Biochemist: The target is a GatB/YqeY domain-containing protein from Actinomycetota.

Target sequence: MGIREELAAELKDALRAGDRARKDVIRQIETEVSTTRSEPGFSGEVDDALYQKVIASYVKKMDKSRQEYLEMGERGAAMAEKLAFEIEYLSRWLPKKLGEDETRALVRETIAELGVAGDPKAAGRVTGTLMKSRGGDLDGSLVSRIVAEELGAG

Starting nanobody: EVQLQASGGGFVQPGGSLRLSCAASGYTGRFSSMGWFRQAPGKEREFVSAIRSLRRIETYYADSVKGRFTISRDNSKNTVYLQMNSLRAEDTATYYCAPAFLYGGKFKPVSSKYWGQGTQVTVSS

Predicted starting complex, target first:
Amino acid sequence: MGIREELAAELKDALRAGDRARKDVIRQIETEVSTTRSEPGFSGEVDDALYQKVIASYVKKMDKSRQEYLEMGERGAAMAEKLAFEIEYLSRWLPKKLGEDETRALVRETIAELGVAGDPKAAGRVTGTLMKSRGGDLDGSLVSRIVAEELGAG
Amino acid sequence: EVQLQASGGGFVQPGGSLRLSCAASGYTGRFSSMGWFRQAPGKEREFVSAIRSLRRIETYYADSVKGRFTISRDNSKNTVYLQMNSLRAEDTATYYCAPAFLYGGKFKPVSSKYWGQGTQVTVSS
């Protein structure tokens, strides 16, 4: 079953259950897919890859917004929690990314392969090499943080 | 109000075992992931373990506890457990449970409002 069909089934369930949070985020994703389809020059298919791209972009924006709401303290706490829900809920449709431990192992391996242990100036080279070879499995911001930690830039 | 009651801590010798419980009084389960976090005196709170129930049950562990700790969930009791075996002095901390989410390869607590009093685990000879 494709992502479009799963989201439609989830929307039907959310409407039946009166679950506004699922309903709203699903409808937002469909709106963004529809907007992308309507852009001049769009020629691709409405498929799982398009849905994953839209969802990944949305989740990234929501995590950035969530951090801004957290900086507002108690005034932003409710919105930050709402955005946390959206990020976690939508993650079921994103490609599985390697976790912190697996990412750290790959970073250490790459540092050893490049022979740059202890050299903070090599951070871009390590990150670039790893993202070129394994980027589809990796979270870029996690990679950047771990590379900095492992090269001793902390 | 959501209440997350952590319990089961105590004093144990190195190599011993403890089982922590996290009962969510009135928690409706909006977040599919629950996490254990710990804080030793003078240190920042750190991730220990999480159980995630999106498409299937998945479990996650900090590197320092892999192979020694096991997280589980009993939905009939609305309770999450942390079985801690082969305890070490460095596991000494106050342990907390909270709803969590995964982003950027890291589990984060959903909100600070879910922190209860925690349960003290002390590992000493």

Structural biologist: Every structure and binding outcome here is computed rather than measured.

Biochemist: With each chain numbered sequentially, the first step is Leu54 to Lys in the binder's CDR2, where leucine rests against target Glu88, Ser91 and Arg92. A help, a hindrance, or neither?

Structural biologist: Neither, by prediction, so the starting design remains the parent. Lysine finds no lasting partner, and binder Ser33 and Arg52 lose their bonds to the target. A new backbone hydrogen bond from binder Pro109 to target Arg66 may compensate.

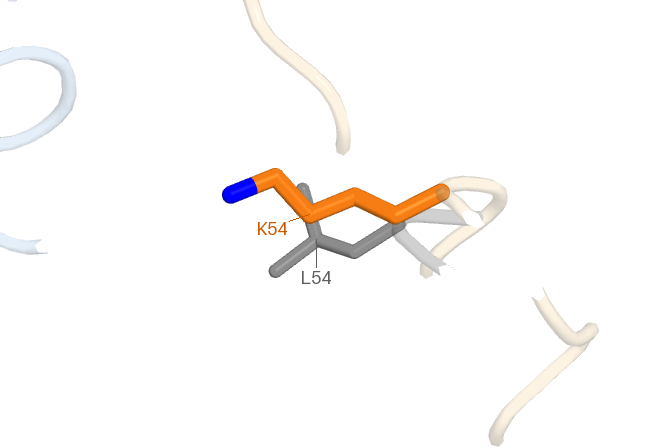
Leu54 to Lys, with the old side chain gray and the new orange; target residues, blue in other close-ups, are too distant to draw. Dashes in these pictures mark polar contacts in a single prediction; only those that persist from model to model count as bonds in the text.

Biochemist: Ser32 in CDR1 hydrogen-bonds to target Glu88. Should I expect Ser32 to Val to boost binding?

Structural biologist: No, expect a steep decline. No reliable binding pose emerges. Valine lacks the hydroxyl, and its branching next to the backbone may fit poorly.

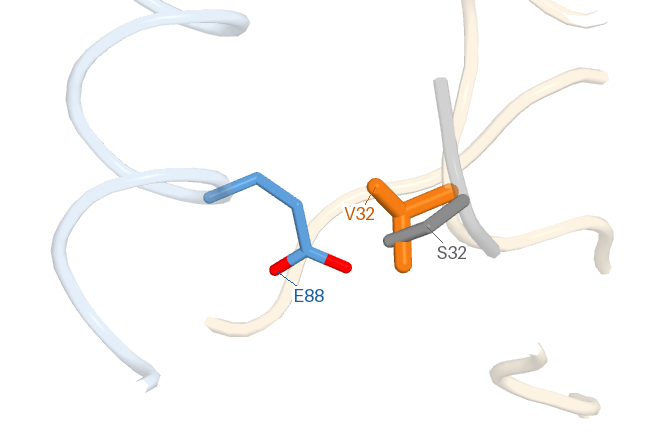
Ser32 to Val, beside target Glu88.

Biochemist: Val110 in CDR3 lies against target Glu81 and Ala84. Is Val110 to Thr enhancing, neutral, or detrimental?

Structural biologist: Strongly detrimental in the prediction, with no convincing placement of the binder. Threonine is nearly the same shape, which suggests the position needs a nonpolar side chain.

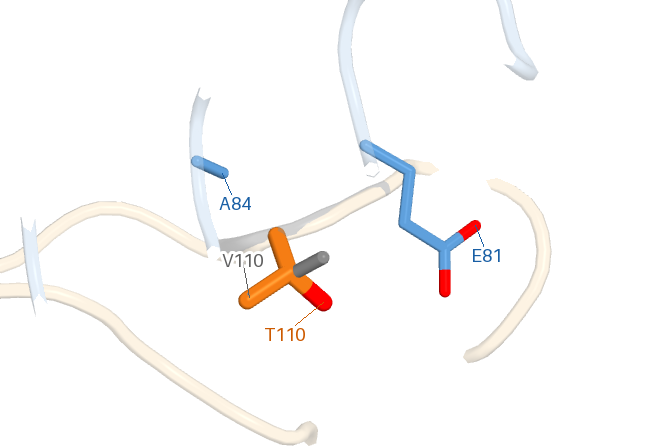
Val110 to Thr, with target Glu81 and Ala84.

Biochemist: The backbone of CDR3's Gly104 hydrogen-bonds to target Asp139. Does Gly104 to Asn leave affinity intact?

Structural biologist: No, predicted affinity drops. Asparagine only grazes Asp139, and binder Arg52 loses its salt bridge to target Glu88. The loop may need glycine's flexibility.

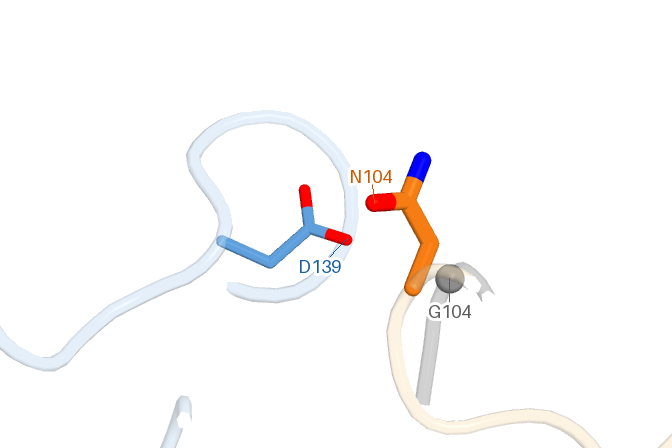
Gly104 to Asn, near target Asp139.

Biochemist: Back to binder Ser32 and its hydrogen bond with target Glu88. Does binding rise after Ser32 to Met?

Structural biologist: Yes, modelled binding rises, and this becomes the parent. Methionine nestles against target Phe85, Glu88 and Tyr89, although binder Phe31 lets go of target Ala84 and Phe85. The hydrogen bond is evidently dispensable, and a long, flexible chain probably reaches an aromatic patch that valine cannot.

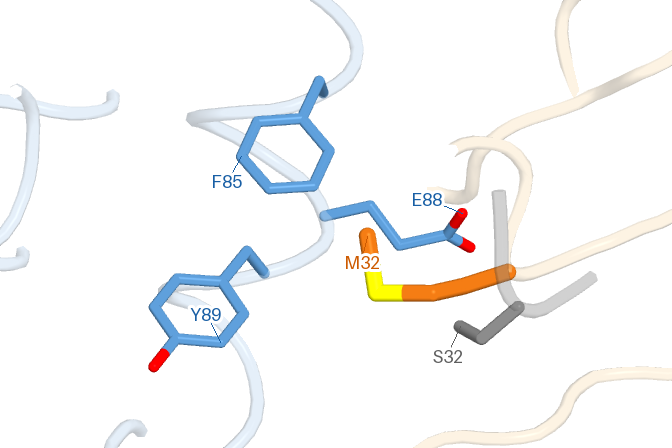
Ser32 to Met, with target Phe85, Glu88 and Tyr89.

Biochemist: In this parent, CDR1's Arg30 just brushes target Phe85. How would you characterise Arg30 to Tyr?

Structural biologist: Severely impaired binding is predicted, and the pose becomes uncertain. That faint contact doesn't explain so large a loss, though a positive charge may matter near this acidic surface.

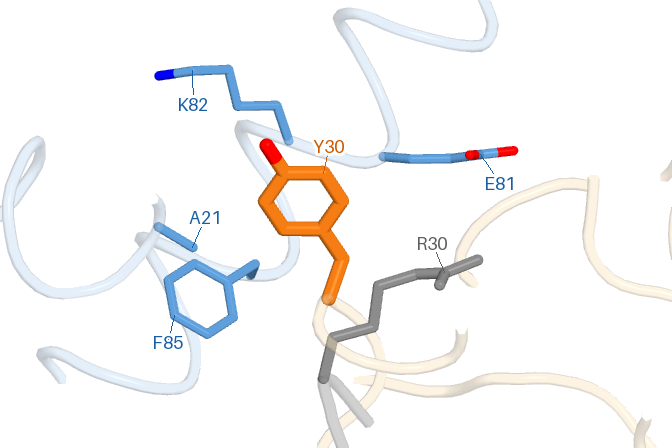
Arg30 to Tyr, with target Ala21, Glu81, Lys82 and Phe85.

Biochemist: Lys106 in CDR3 sits near another positive charge, target Arg145. What is your verdict on Lys106 to Arg?

Structural biologist: A predicted help, and it is carried forward. Arg145 is still close, but the new arginine lies against target Glu100 and forms a salt bridge with it, probably thanks to its longer reach.

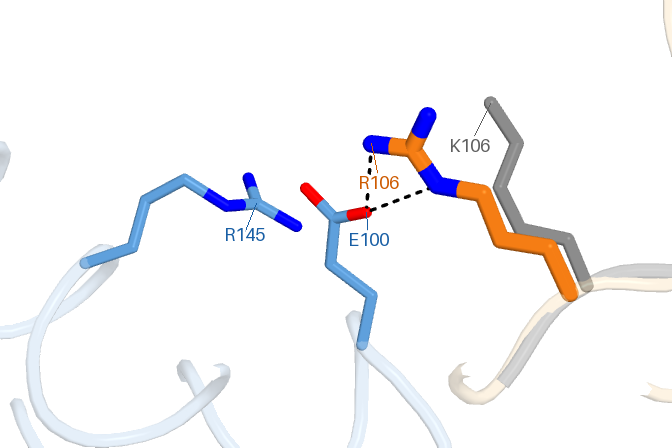
Lys106 to Arg, with target Glu100 and Arg145.

Biochemist: Ser33 in CDR1 hydrogen-bonds to target Glu88. Should I expect a boost from Ser33 to Met?

Structural biologist: No, expect a large decline. Methionine hardly meets Glu88, and binder Arg52 and Leu54 both lose hold of target Ser91, despite gains elsewhere. The added bulk may displace CDR2.

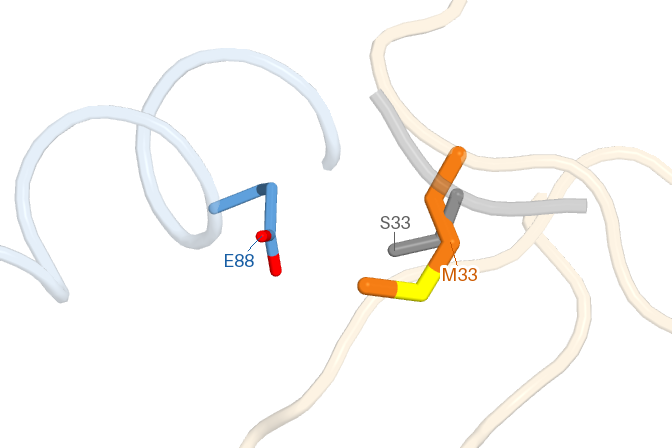
Ser33 to Met, beside target Glu88.

Biochemist: How would you classify Ser33 to Pro, which removes the same hydroxyl?

Structural biologist: Detrimental to computed affinity, though less so. Proline presses against target Glu88 but cannot donate a hydrogen bond. Binder Leu54 leaves Glu88, and binder Met32 trades target Tyr89 for Ala84. Both replacements suggest that position 33 suits a small hydrogen-bond donor.

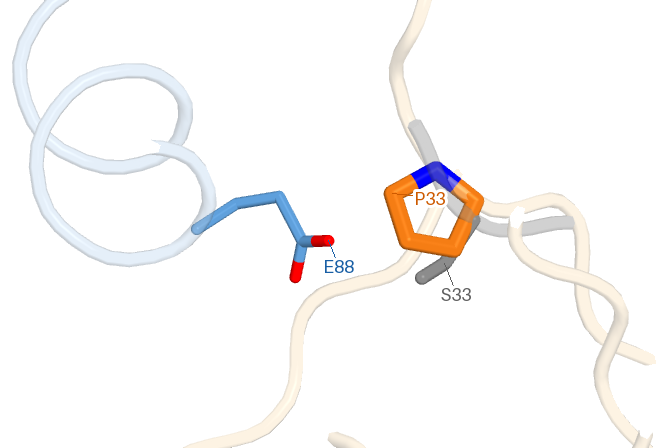
Ser33 to Pro, beside target Glu88.

Biochemist: Tyr103 in CDR3 covers target Val59, Lys60, Asp63 and Ile87. Does affinity survive Tyr103 to Arg?

Structural biologist: No, predicted affinity drops sharply. Arginine makes a salt bridge with target Asp63 but gives up the rest, and binder Phe101 loses target Ile87. The charge pair seems a poor substitute for broad aromatic packing.

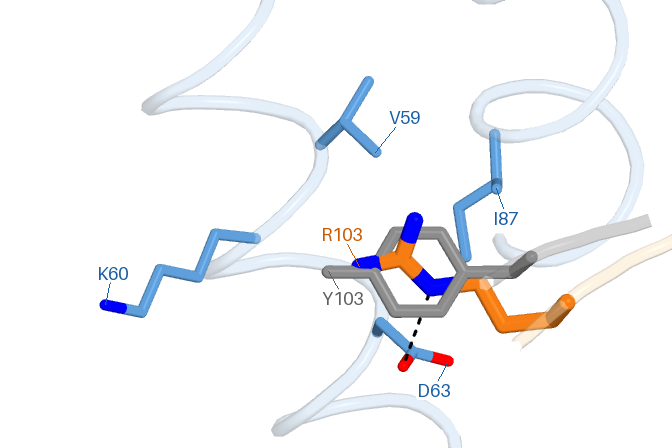
Tyr103 to Arg, with target Val59, Lys60, Asp63 and Ile87.

Biochemist: Leu102 in CDR3 only skims target Ile87 and Glu88. Does binding rise after Leu102 to Phe?

Structural biologist: Yes, it is predicted to rise, giving a new parent. The Phe102 backbone hydrogen-bonds to Glu88, and binder Arg30 gains a salt bridge to target Glu81, while binder Arg52 loses its bond to target Ser91. The ring may help indirectly, by positioning the loop.

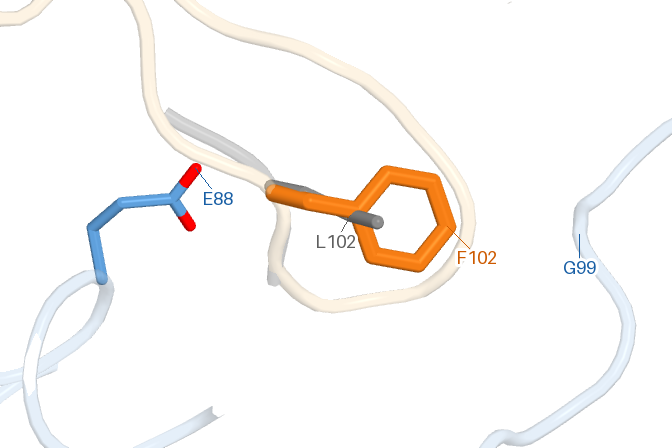
Leu102 to Phe, with target Glu88 and Gly99.

Biochemist: Arg55 in CDR2 forms a salt bridge with target Glu6 and a hydrogen bond to the backbone of target Arg92. Characterise Arg55 to Tyr.

Structural biologist: Greatly impaired binding, as modelled. Tyrosine leans on Arg92 but makes neither bond, and binder Leu54 slips off target Glu88 and Ser91. Packing apparently cannot replace those polar links.

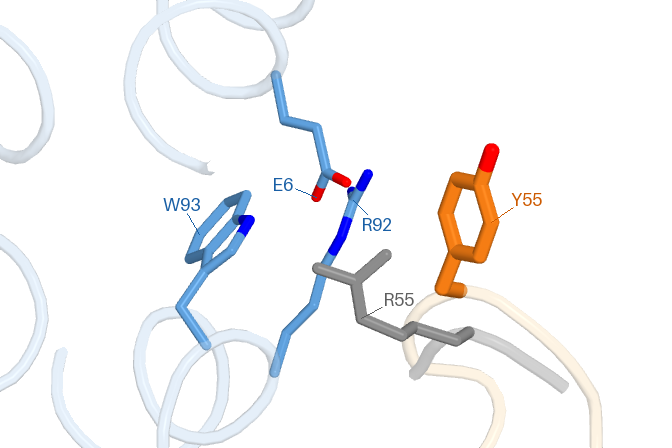
Arg55 to Tyr, with target Glu6, Arg92 and Trp93.

Biochemist: Binder Phe102 has that backbone bond to target Glu88. Is Phe102 to Tyr a help, a hindrance, or neither?

Structural biologist: Neither, really, in the prediction, so phenylalanine stays. Tyrosine keeps the backbone bond, and its hydroxyl seems to add little.

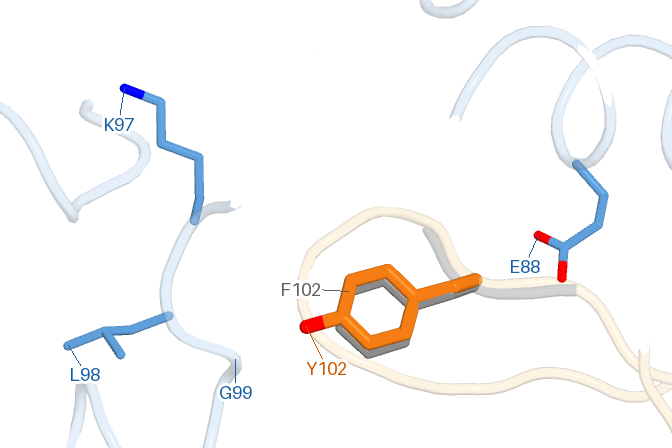
Phe102 to Tyr, with target Glu88, Lys97, Leu98 and Gly99.

Biochemist: Binder Arg55 still holds target Glu6 and the Arg92 backbone. Should I expect Arg55 to Asn to boost binding?

Structural biologist: No, expect a heavy decline. Asparagine touches Arg92 without either bond, and binder Glu58 loses its salt bridge to target Lys96. As with tyrosine, the missing feature is probably a positive charge on a long arm.

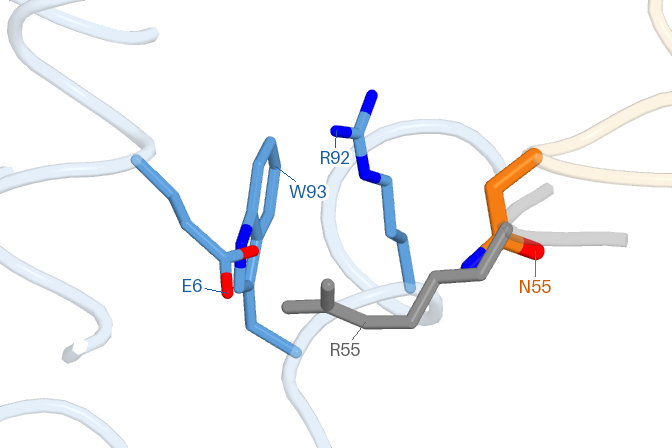
Arg55 to Asn, with target Glu6, Arg92 and Trp93.

Biochemist: Binder Gly104 now makes only glancing contact with target Leu142. Is Gly104 to Ile enhancing, neutral, or detrimental?

Structural biologist: Highly detrimental, by computation. Isoleucine scarcely reaches target Lys97 and Asp139, while binder Arg30 and Leu54 lose packing. With both polar and nonpolar replacements faring worse, the loop likely needs glycine's small size or backbone freedom.

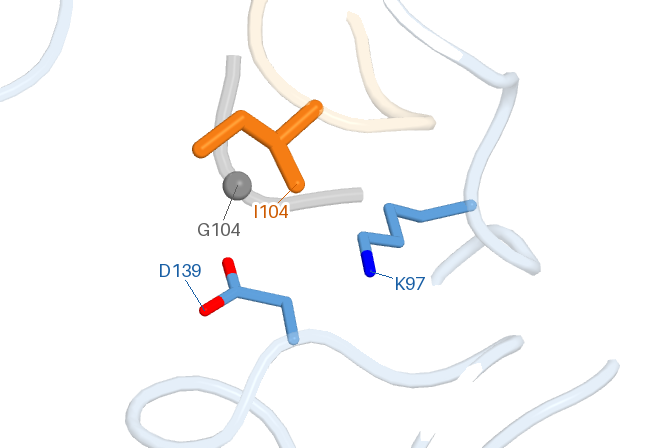
Gly104 to Ile, near target Lys97 and Asp139.

Biochemist: Lys113 in CDR3 forms a salt bridge with target Glu81. Does Lys113 to Arg leave affinity intact?

Structural biologist: Yes, predicted affinity is about the same, and the parent keeps lysine. Arginine preserves the bridge, and binder Ser111 gains a hydrogen bond to Glu81, but binder Arg30 loses its own bridge there. These changes may cancel.

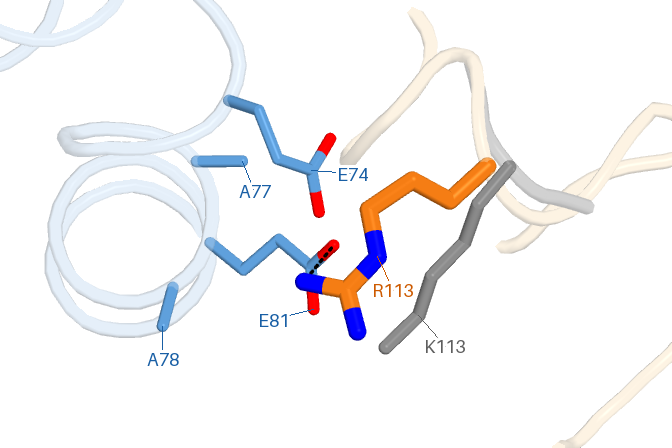
Lys113 to Arg, with target Glu74, Ala77, Ala78 and Glu81.

Biochemist: Binder Val110 now rests on target Ala84. Does binding rise after Val110 to Leu?

Structural biologist: Yes, computed binding rises, and leucine is kept. It also rests on Ala84, while binder Ser111 settles against target Glu81 and binder Ser33 against target Glu88. A larger nonpolar side chain may seat the binder more snugly, consistent with polar threonine's poor showing.

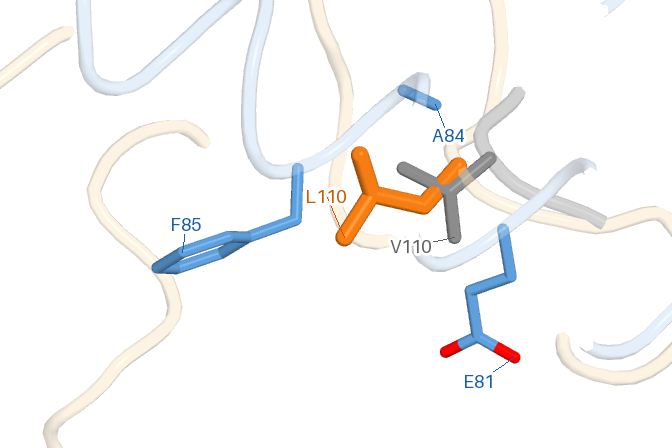
Val110 to Leu, with target Glu81, Ala84 and Phe85.

Biochemist: Phe101 in CDR3 sits among target Arg66, Ala84, Ile87 and Glu88. Characterise Phe101 to Asn.

Structural biologist: Badly impaired binding is predicted, with no trustworthy pose. A small amide probably cannot fill the space the ring occupies.

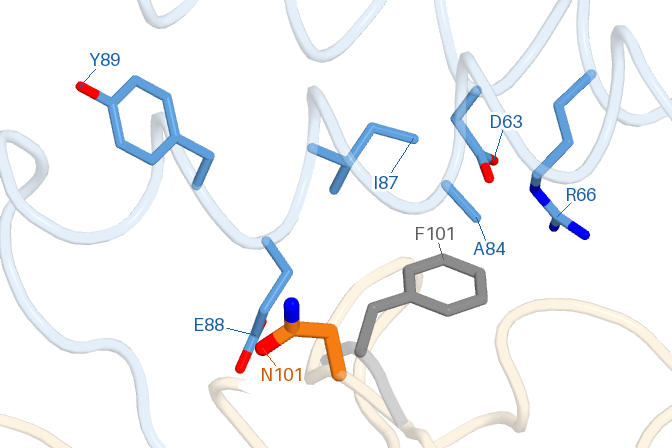
Phe101 to Asn, with target residues including Arg66, Ala84, Ile87 and Glu88.

Biochemist: Which design comes out best?

Structural biologist: The one combining Ser32 to Met, Lys106 to Arg, Leu102 to Phe and Val110 to Leu. It is predicted to bind far better than the start, with a confidently modelled interface.

Its sequence: EVQLQASGGGFVQPGGSLRLSCAASGYTGRFMSMGWFRQAPGKEREFVSAIRSLRRIETYYADSVKGRFTISRDNSKNTVYLQMNSLRAEDTATYYCAPAFFYGGRFKPLSSKYWGQGTQVTVSS

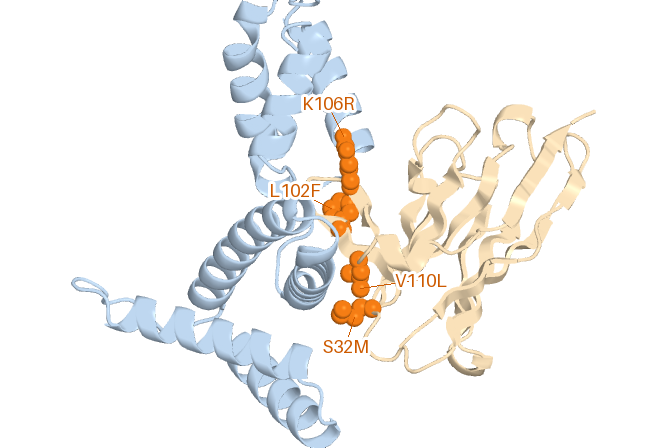
The final complex, with the target pale blue, the binder pale orange and the changed side chains as orange spheres.

Biochemist: So what does this target want from a binder?

Structural biologist: The predictions favor hydrophobic packing along the target's helical stretch from Glu81 to Arg92. On the binder, that means flexible methionine at 32, leucine at 110 and aromatic rings at 101 and 103. Target Glu88 is the polar hub, engaged by binder Ser33, Arg52 and the backbone at 102, where phenylalanine and tyrosine do about equally well. Around this core, the predictions favor positive side chains facing target glutamates: arginine at 55 for Glu6, arginine at 106 for Glu100, and lysine or arginine at 113 for Glu81.

Binder position 54 tolerates lysine, but the predictions argue against replacing Gly104, Ser33 or Arg55, putting tyrosine at 30 or valine at 32, and trading the packing at 101, 103 or 110 for more polar side chains.